Side-chain substitutions in a nanobody against a YqcC family protein

The target was a YqcC family protein from Pseudomonadota: MRHREEIILQITDAIEGELRRLELWELHTPAPEALLSEQPFCFDTLTFTQWLQWIFLVRVRKTITNGLPLPTRSDIHPLAEHVFADLDFDSAALLKSIKRFDRAISQSPDDTGSP

The starting nanobody, numbered sequentially rather than by an antibody scheme, was: QVQLVESGGGLVQAGGSLRLSCAASGRTSSLVQVGWFRQAPGKEREIVGAIDLLVSIIYYADSVRGRVTISRDYAQNTVYLQMNSLKPEDTAVYYCAADTNIDSVLVLLPEDVDYWGQGTQVTVSS

Every structure and every effect on binding described here came from calculation, not experiment.

The first mutant was S30R+I102R. Nanobody Ser30, in CDR1, had no lasting contact, while Ile102, in CDR3, lay against target Leu35 and Ile55. The pair was predicted to be roughly neutral, and the starting design remained the reference. Arg30 formed a salt bridge with target Glu38, and Arg102 met target Leu36 and hydrogen-bonded to the Ser37 backbone. Lost CDR2 contacts with target Asp75 and Ile76 may have offset these gains.

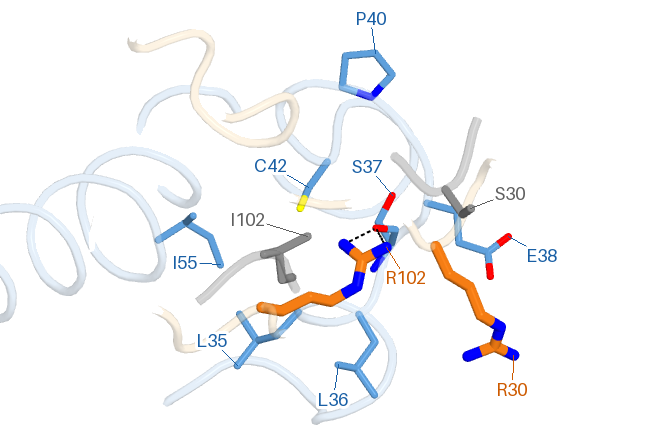
S30R and I102R near target Leu36, Ser37 and Glu38, with old side chains gray, new ones orange and target residues blue. The close-ups each come from a single predicted structure, whose polar contacts are dashed; a bond that most other predictions lack is treated as absent in the text.

In L54R+I57M+D112T, CDR2 residue Leu54 had only grazed target Trp51 and Leu79, Ile57 had sat among target Phe56, Pro71, Ser74 and Ile76, and CDR3 residue Asp112 had no steady partner. Predicted binding was stronger, and this mutant became the reference. Arg54 lay along target Glu38, hydrogen-bonded to the Ser37 backbone and paired its own backbone with that of Phe41. Met57 reached target Phe101 in place of Ile76, while Thr112 stayed unengaged. Polar anchoring to the target loop and a flexible hydrophobic chain at 57 could both have helped.

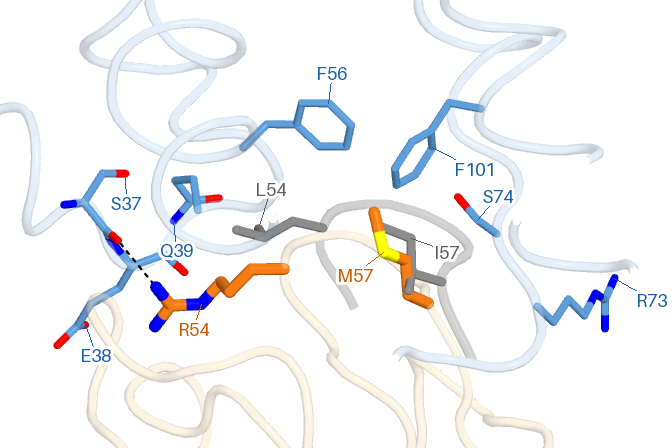
L54R and I57M with target Ser37, Glu38, Phe56 and Phe101.

L53F+S56I+I58N altered CDR2, where Leu53 brushed target Pro40, Ser56 brushed target Arg73 and Asp75, and Ile58 made backbone hydrogen bonds with target Thr72 and Arg73. The calculation disfavored it. Phe53 remained marginal, Ile56 met target Phe41, and Asn58 kept the backbone bonds, so the contacts did not explain the decline.

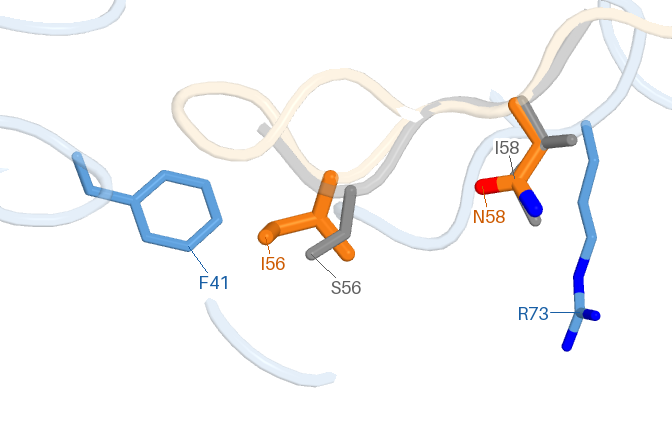
S56I and I58N with target Phe41 and Arg73.

S30I+V55S replaced nanobody Ser30, at the fringe of target Glu38, and CDR2 residue Val55, which rested on target Trp51. It was a better predicted binder, and both substitutions were carried forward. The new residues had the same partners as the old, leaving the gain unexplained.

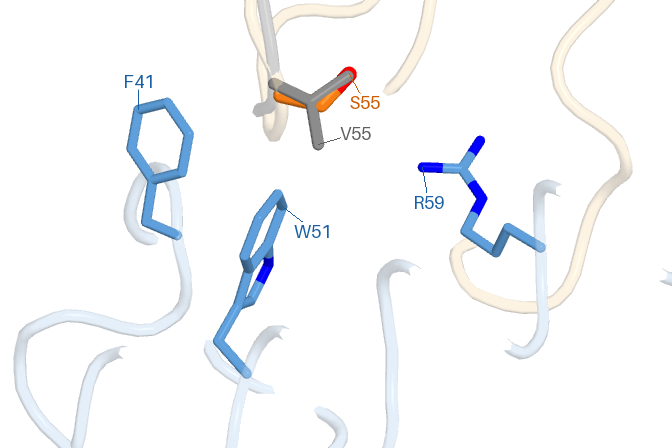
V55S with target Phe41, Trp51 and Arg59.

In D52Y+L106I, CDR2 residue Asp52 had formed a salt bridge with target Arg59. Leu106, in CDR3, had nestled against target Arg59, Val60 and Pro71, with its backbone hydrogen-bonded to Thr63. The mutant was predicted to be strongly deleterious and could not be placed reliably on the target. Loss of the charge pair, a poorly fitting β-branch at 106, or both may have been responsible.

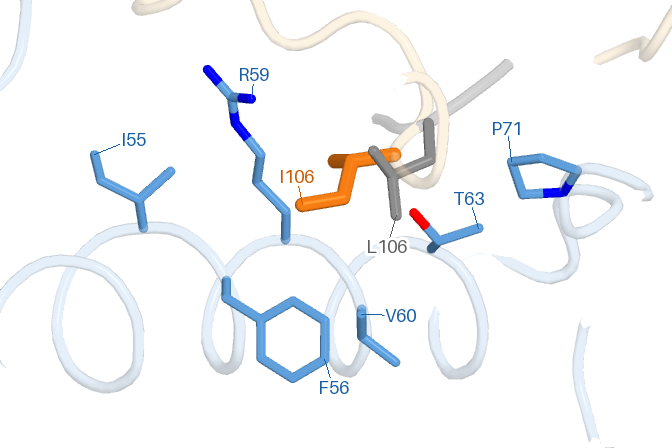
L106I with target Arg59, Val60, Thr63 and Pro71.

S29N+L106E changed the same leucine along with CDR1 residue Ser29, which touched and hydrogen-bonded to target Glu38. Predicted binding was far weaker, with no dependable model of the complex. Burying a carboxylate beside target Val60 and Pro71 was a plausible cost, though Asn29 may have contributed.

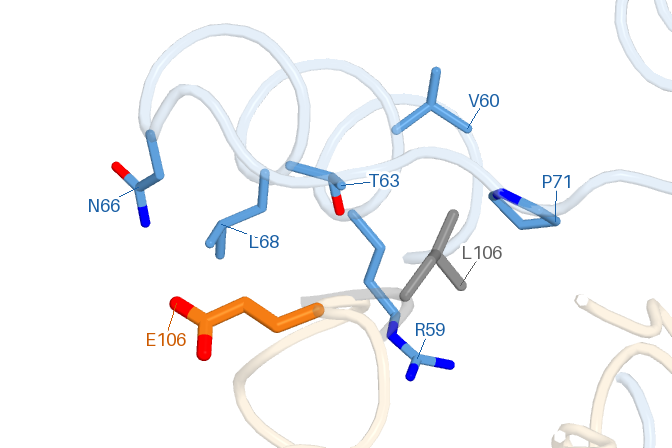
L106E, overlaid on the reference pose, with target Arg59, Val60 and Pro71.

S29Q+I30S+M57W replaced two nanobody neighbors of target Glu38 and also Met57, which in this reference contacted target Phe56, Pro71, Ser74, Ile76 and Phe101. The calculation strongly disfavored it and left its placement uncertain. A rigid indole may have been too large for the space that methionine filled.

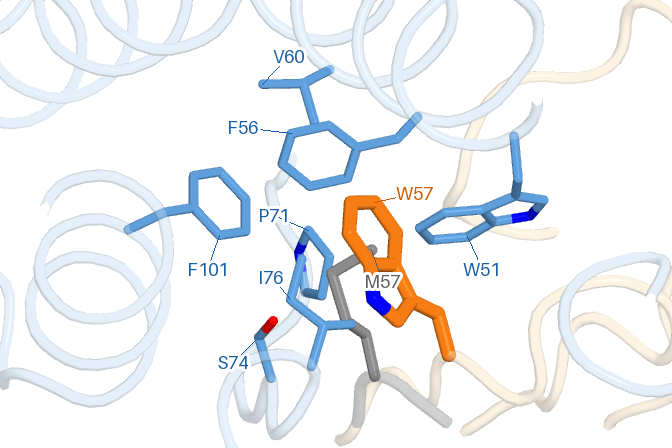
M57W with target Phe56, Pro71, Ile76 and Phe101.

S55F+M57Y put aromatic rings in place of that methionine and of nanobody Ser55, beside target Trp51. This was a much poorer predicted binder, again without a trustworthy bound structure. Crowding at 57 would fit both this result and the tryptophan mutant, although neither isolated the position.

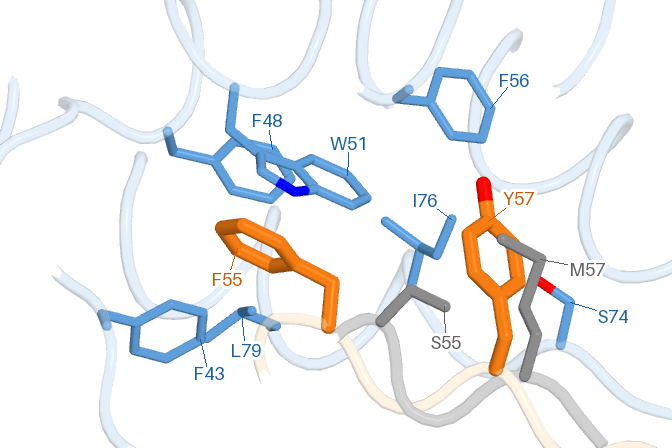
S55F and M57Y with target Trp51, Phe56 and Ile76.

S29Y+L109W enlarged nanobody Ser29, the partner of target Glu38, and CDR3 residue Leu109, which leaned on target Leu68. The pair was predicted to be very harmful. No credible binding geometry emerged, so disruption of the serine's hydrogen bond remained only a possible cause.

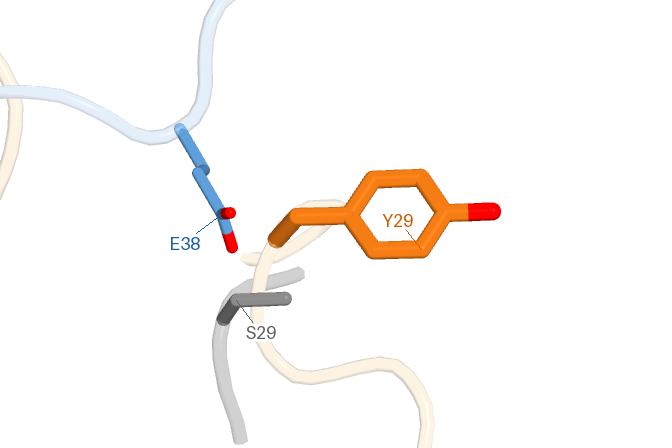
S29Y with target Glu38.

In S55M+D99S, nanobody Ser55 had touched only target Trp51, and CDR3 residue Asp99 had no persistent contact. The calculation favored the mutant, which became the reference. Met55 kept target Trp51 and extended to Phe56 and Arg59, whereas Ser99 found no partner. The long, pliable methionine probably filled space against the aromatic rings, though an indirect effect of Ser99 could not be excluded.

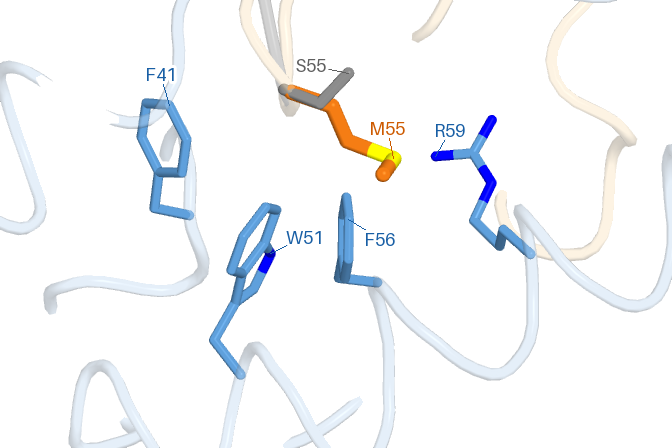
S55M with target Trp51, Phe56 and Arg59.

R54L+M55V restored two starting residues, replacing Arg54, which held target Ser37, Glu38 and Phe41, and the newly installed methionine. Predicted binding was much weaker. Leu54 instead contacted target Ile55 and made a backbone hydrogen bond to Trp51, Val55 reached only target Trp51, and nanobody Ser29 lost its hydrogen bond to target Glu38. New contacts with target Leu35 and Pro40 apparently could not replace the polar anchoring and fuller packing.

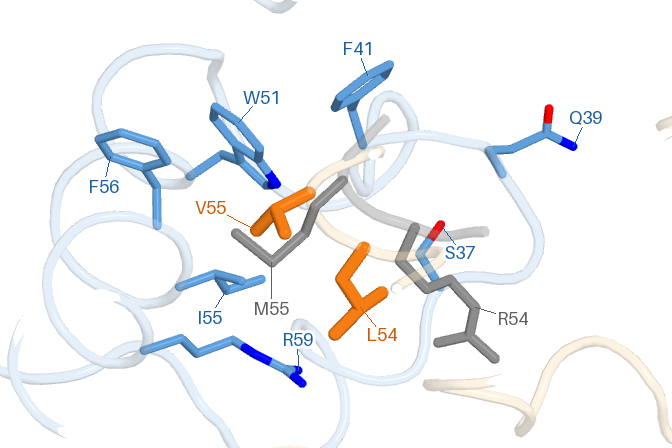
R54L and M55V with target Ser37, Phe41, Trp51 and Ile55.

S29R+R54M+S56N changed nanobody Ser29 and Arg54, both on target Glu38, and Ser56, which now touched target Phe41 and paired backbones with Asp75. It was a poorer predicted binder. Arg29 formed a salt bridge with target Glu38, and Asn56 hydrogen-bonded to the target Asp75 backbone. Met54 lay against target Pro40, Phe41 and Ile55 but lacked the arginine's hydrogen bonds, a likely cost alongside lost contacts with target Arg59 and Thr72.

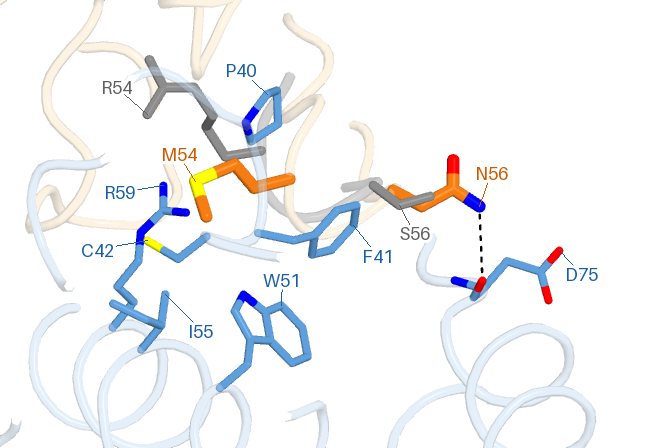
R54M and S56N with target Pro40, Phe41, Ile55 and Asp75.

R54Y+I102V replaced the same loop-binding arginine and shortened nanobody Ile102, then resting on target Leu36. It was predicted to be highly deleterious. Tyr54 hydrogen-bonded to the backbones of target Ser37 and Gln39 and lay against Gln39 and Pro40, while the Val102 backbone bonded to target Arg59. These bonds seemingly did not make up for losing the target Phe41 pairing, the Leu36 contact or a positive charge near Glu38.

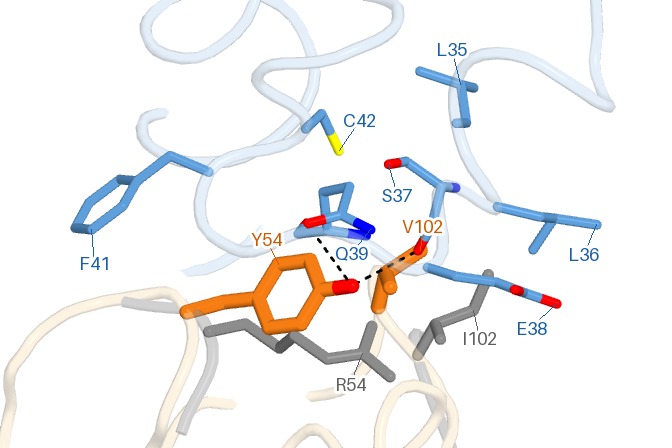
R54Y and I102V with target Leu36, Ser37, Glu38 and Gln39.

D52S+Y59N altered nanobody Asp52, paired with target Arg59, and CDR2 residue Tyr59, which covered target Pro69, Pro71 and Thr72. Predicted binding was weaker. Ser52 had no stable partner, Asn59 only skimmed the surface, and nanobody Leu106 lost its hydrogen bond to target Thr63. The missing salt bridge and the loss of aromatic packing on proline were both reasonable explanations.

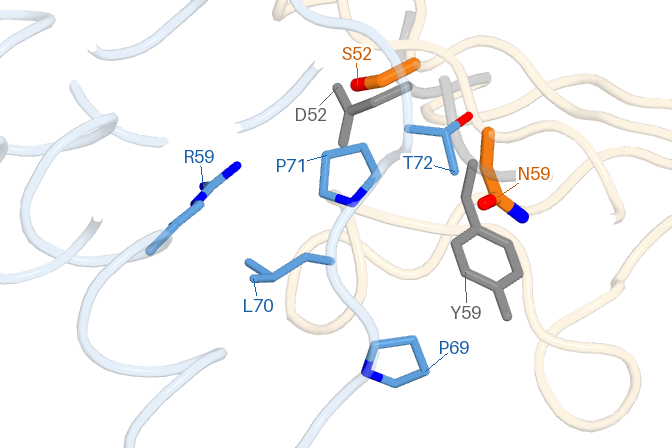
D52S and Y59N with target Arg59, Pro69, Pro71 and Thr72.

S29N+S56T+S104G replaced three nanobody serines, hydrogen-bonded respectively to target Glu38, Asp75 and, from CDR3, Arg59. The set was predicted to be harmful. Asn29 kept its hydrogen bond but lost its close packing, Thr56 touched target Phe41 without the Asp75 pairing, and Gly104 retained only the backbone bond to target Arg59. Several small losses probably added up.

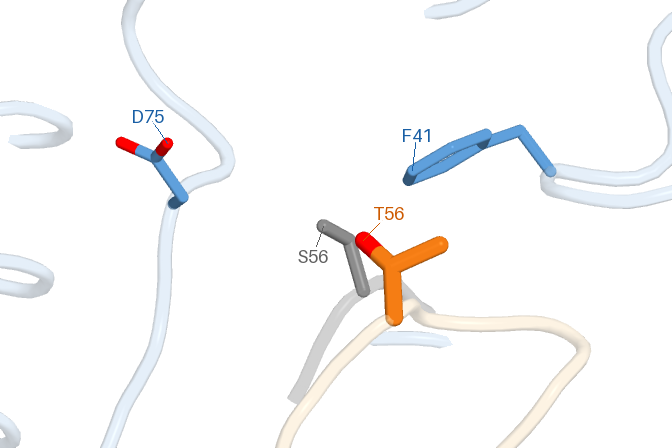
S56T with target Phe41 and Asp75.

In R27Y+R54G+L109W, CDR1 residue Arg27 had formed a salt bridge with target Glu38, Arg54 had gripped the same loop, and Leu109 had touched target Leu68. The calculation heavily disfavored the mutant. Tyr27 was disengaged and Gly54 kept only its backbone pairing with target Phe41. Trp109 added target Pro69, but nanobody Tyr59 and Val105 lost packing. Removing both positive charges near target Glu38 was a likely cause, and the bulky tryptophan may have displaced its neighbors.

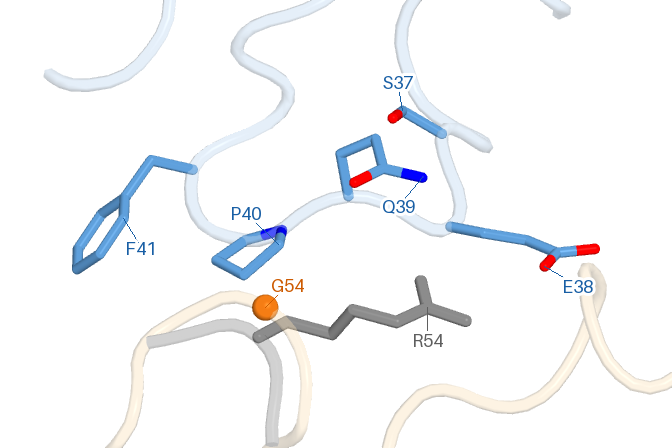
R54G with target Ser37, Glu38 and Phe41.

The best design, a far better predicted binder than the start, carried S30I+L54R+V55M+I57M+D99S+D112T: QVQLVESGGGLVQAGGSLRLSCAASGRTSILVQVGWFRQAPGKEREIVGAIDLRMSMIYYADSVRGRVTISRDYAQNTVYLQMNSLKPEDTAVYYCAASTNIDSVLVLLPETVDYWGQGTQVTVSS

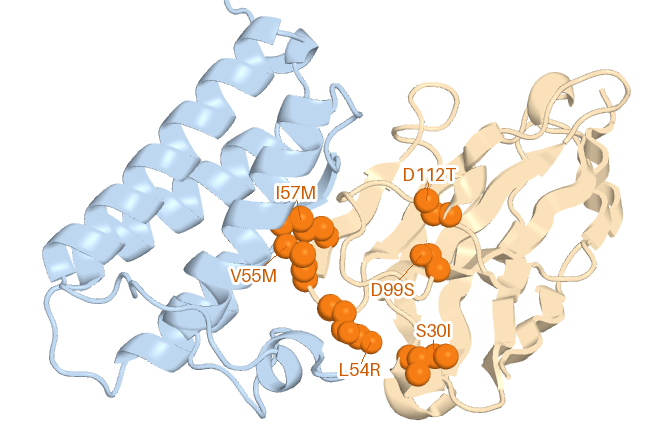
The final complex, with the target pale blue, the nanobody pale orange and side chains that differ from the start as orange spheres.

Because substitutions always came in groups, the preferences of single positions remained inferences. Facing the target loop from Ser37 to Phe41, the predictions favored arginine at nanobody position 54, supported by Arg27 and a small hydrogen-bonding Ser29 at target Glu38. They favored flexible, hydrophobic methionines at 55 and 57 against target Trp51, Phe56 and Phe101. Around these, the favored interface kept nanobody Asp52 and Ser104 as polar partners of target Arg59, nanobody Tyr59, Leu106 and Leu109 on the nonpolar patch of target Val60, Leu68, Pro69 and Pro71, and backbone pairing from nanobody Ser56 and Ile58 to target Asp75, Thr72 and Arg73. The predictions argued against uncharged residues at 54, aromatic rings at 57, tryptophan at 109, and replacement of nanobody Ser29, Asp52 or Leu106.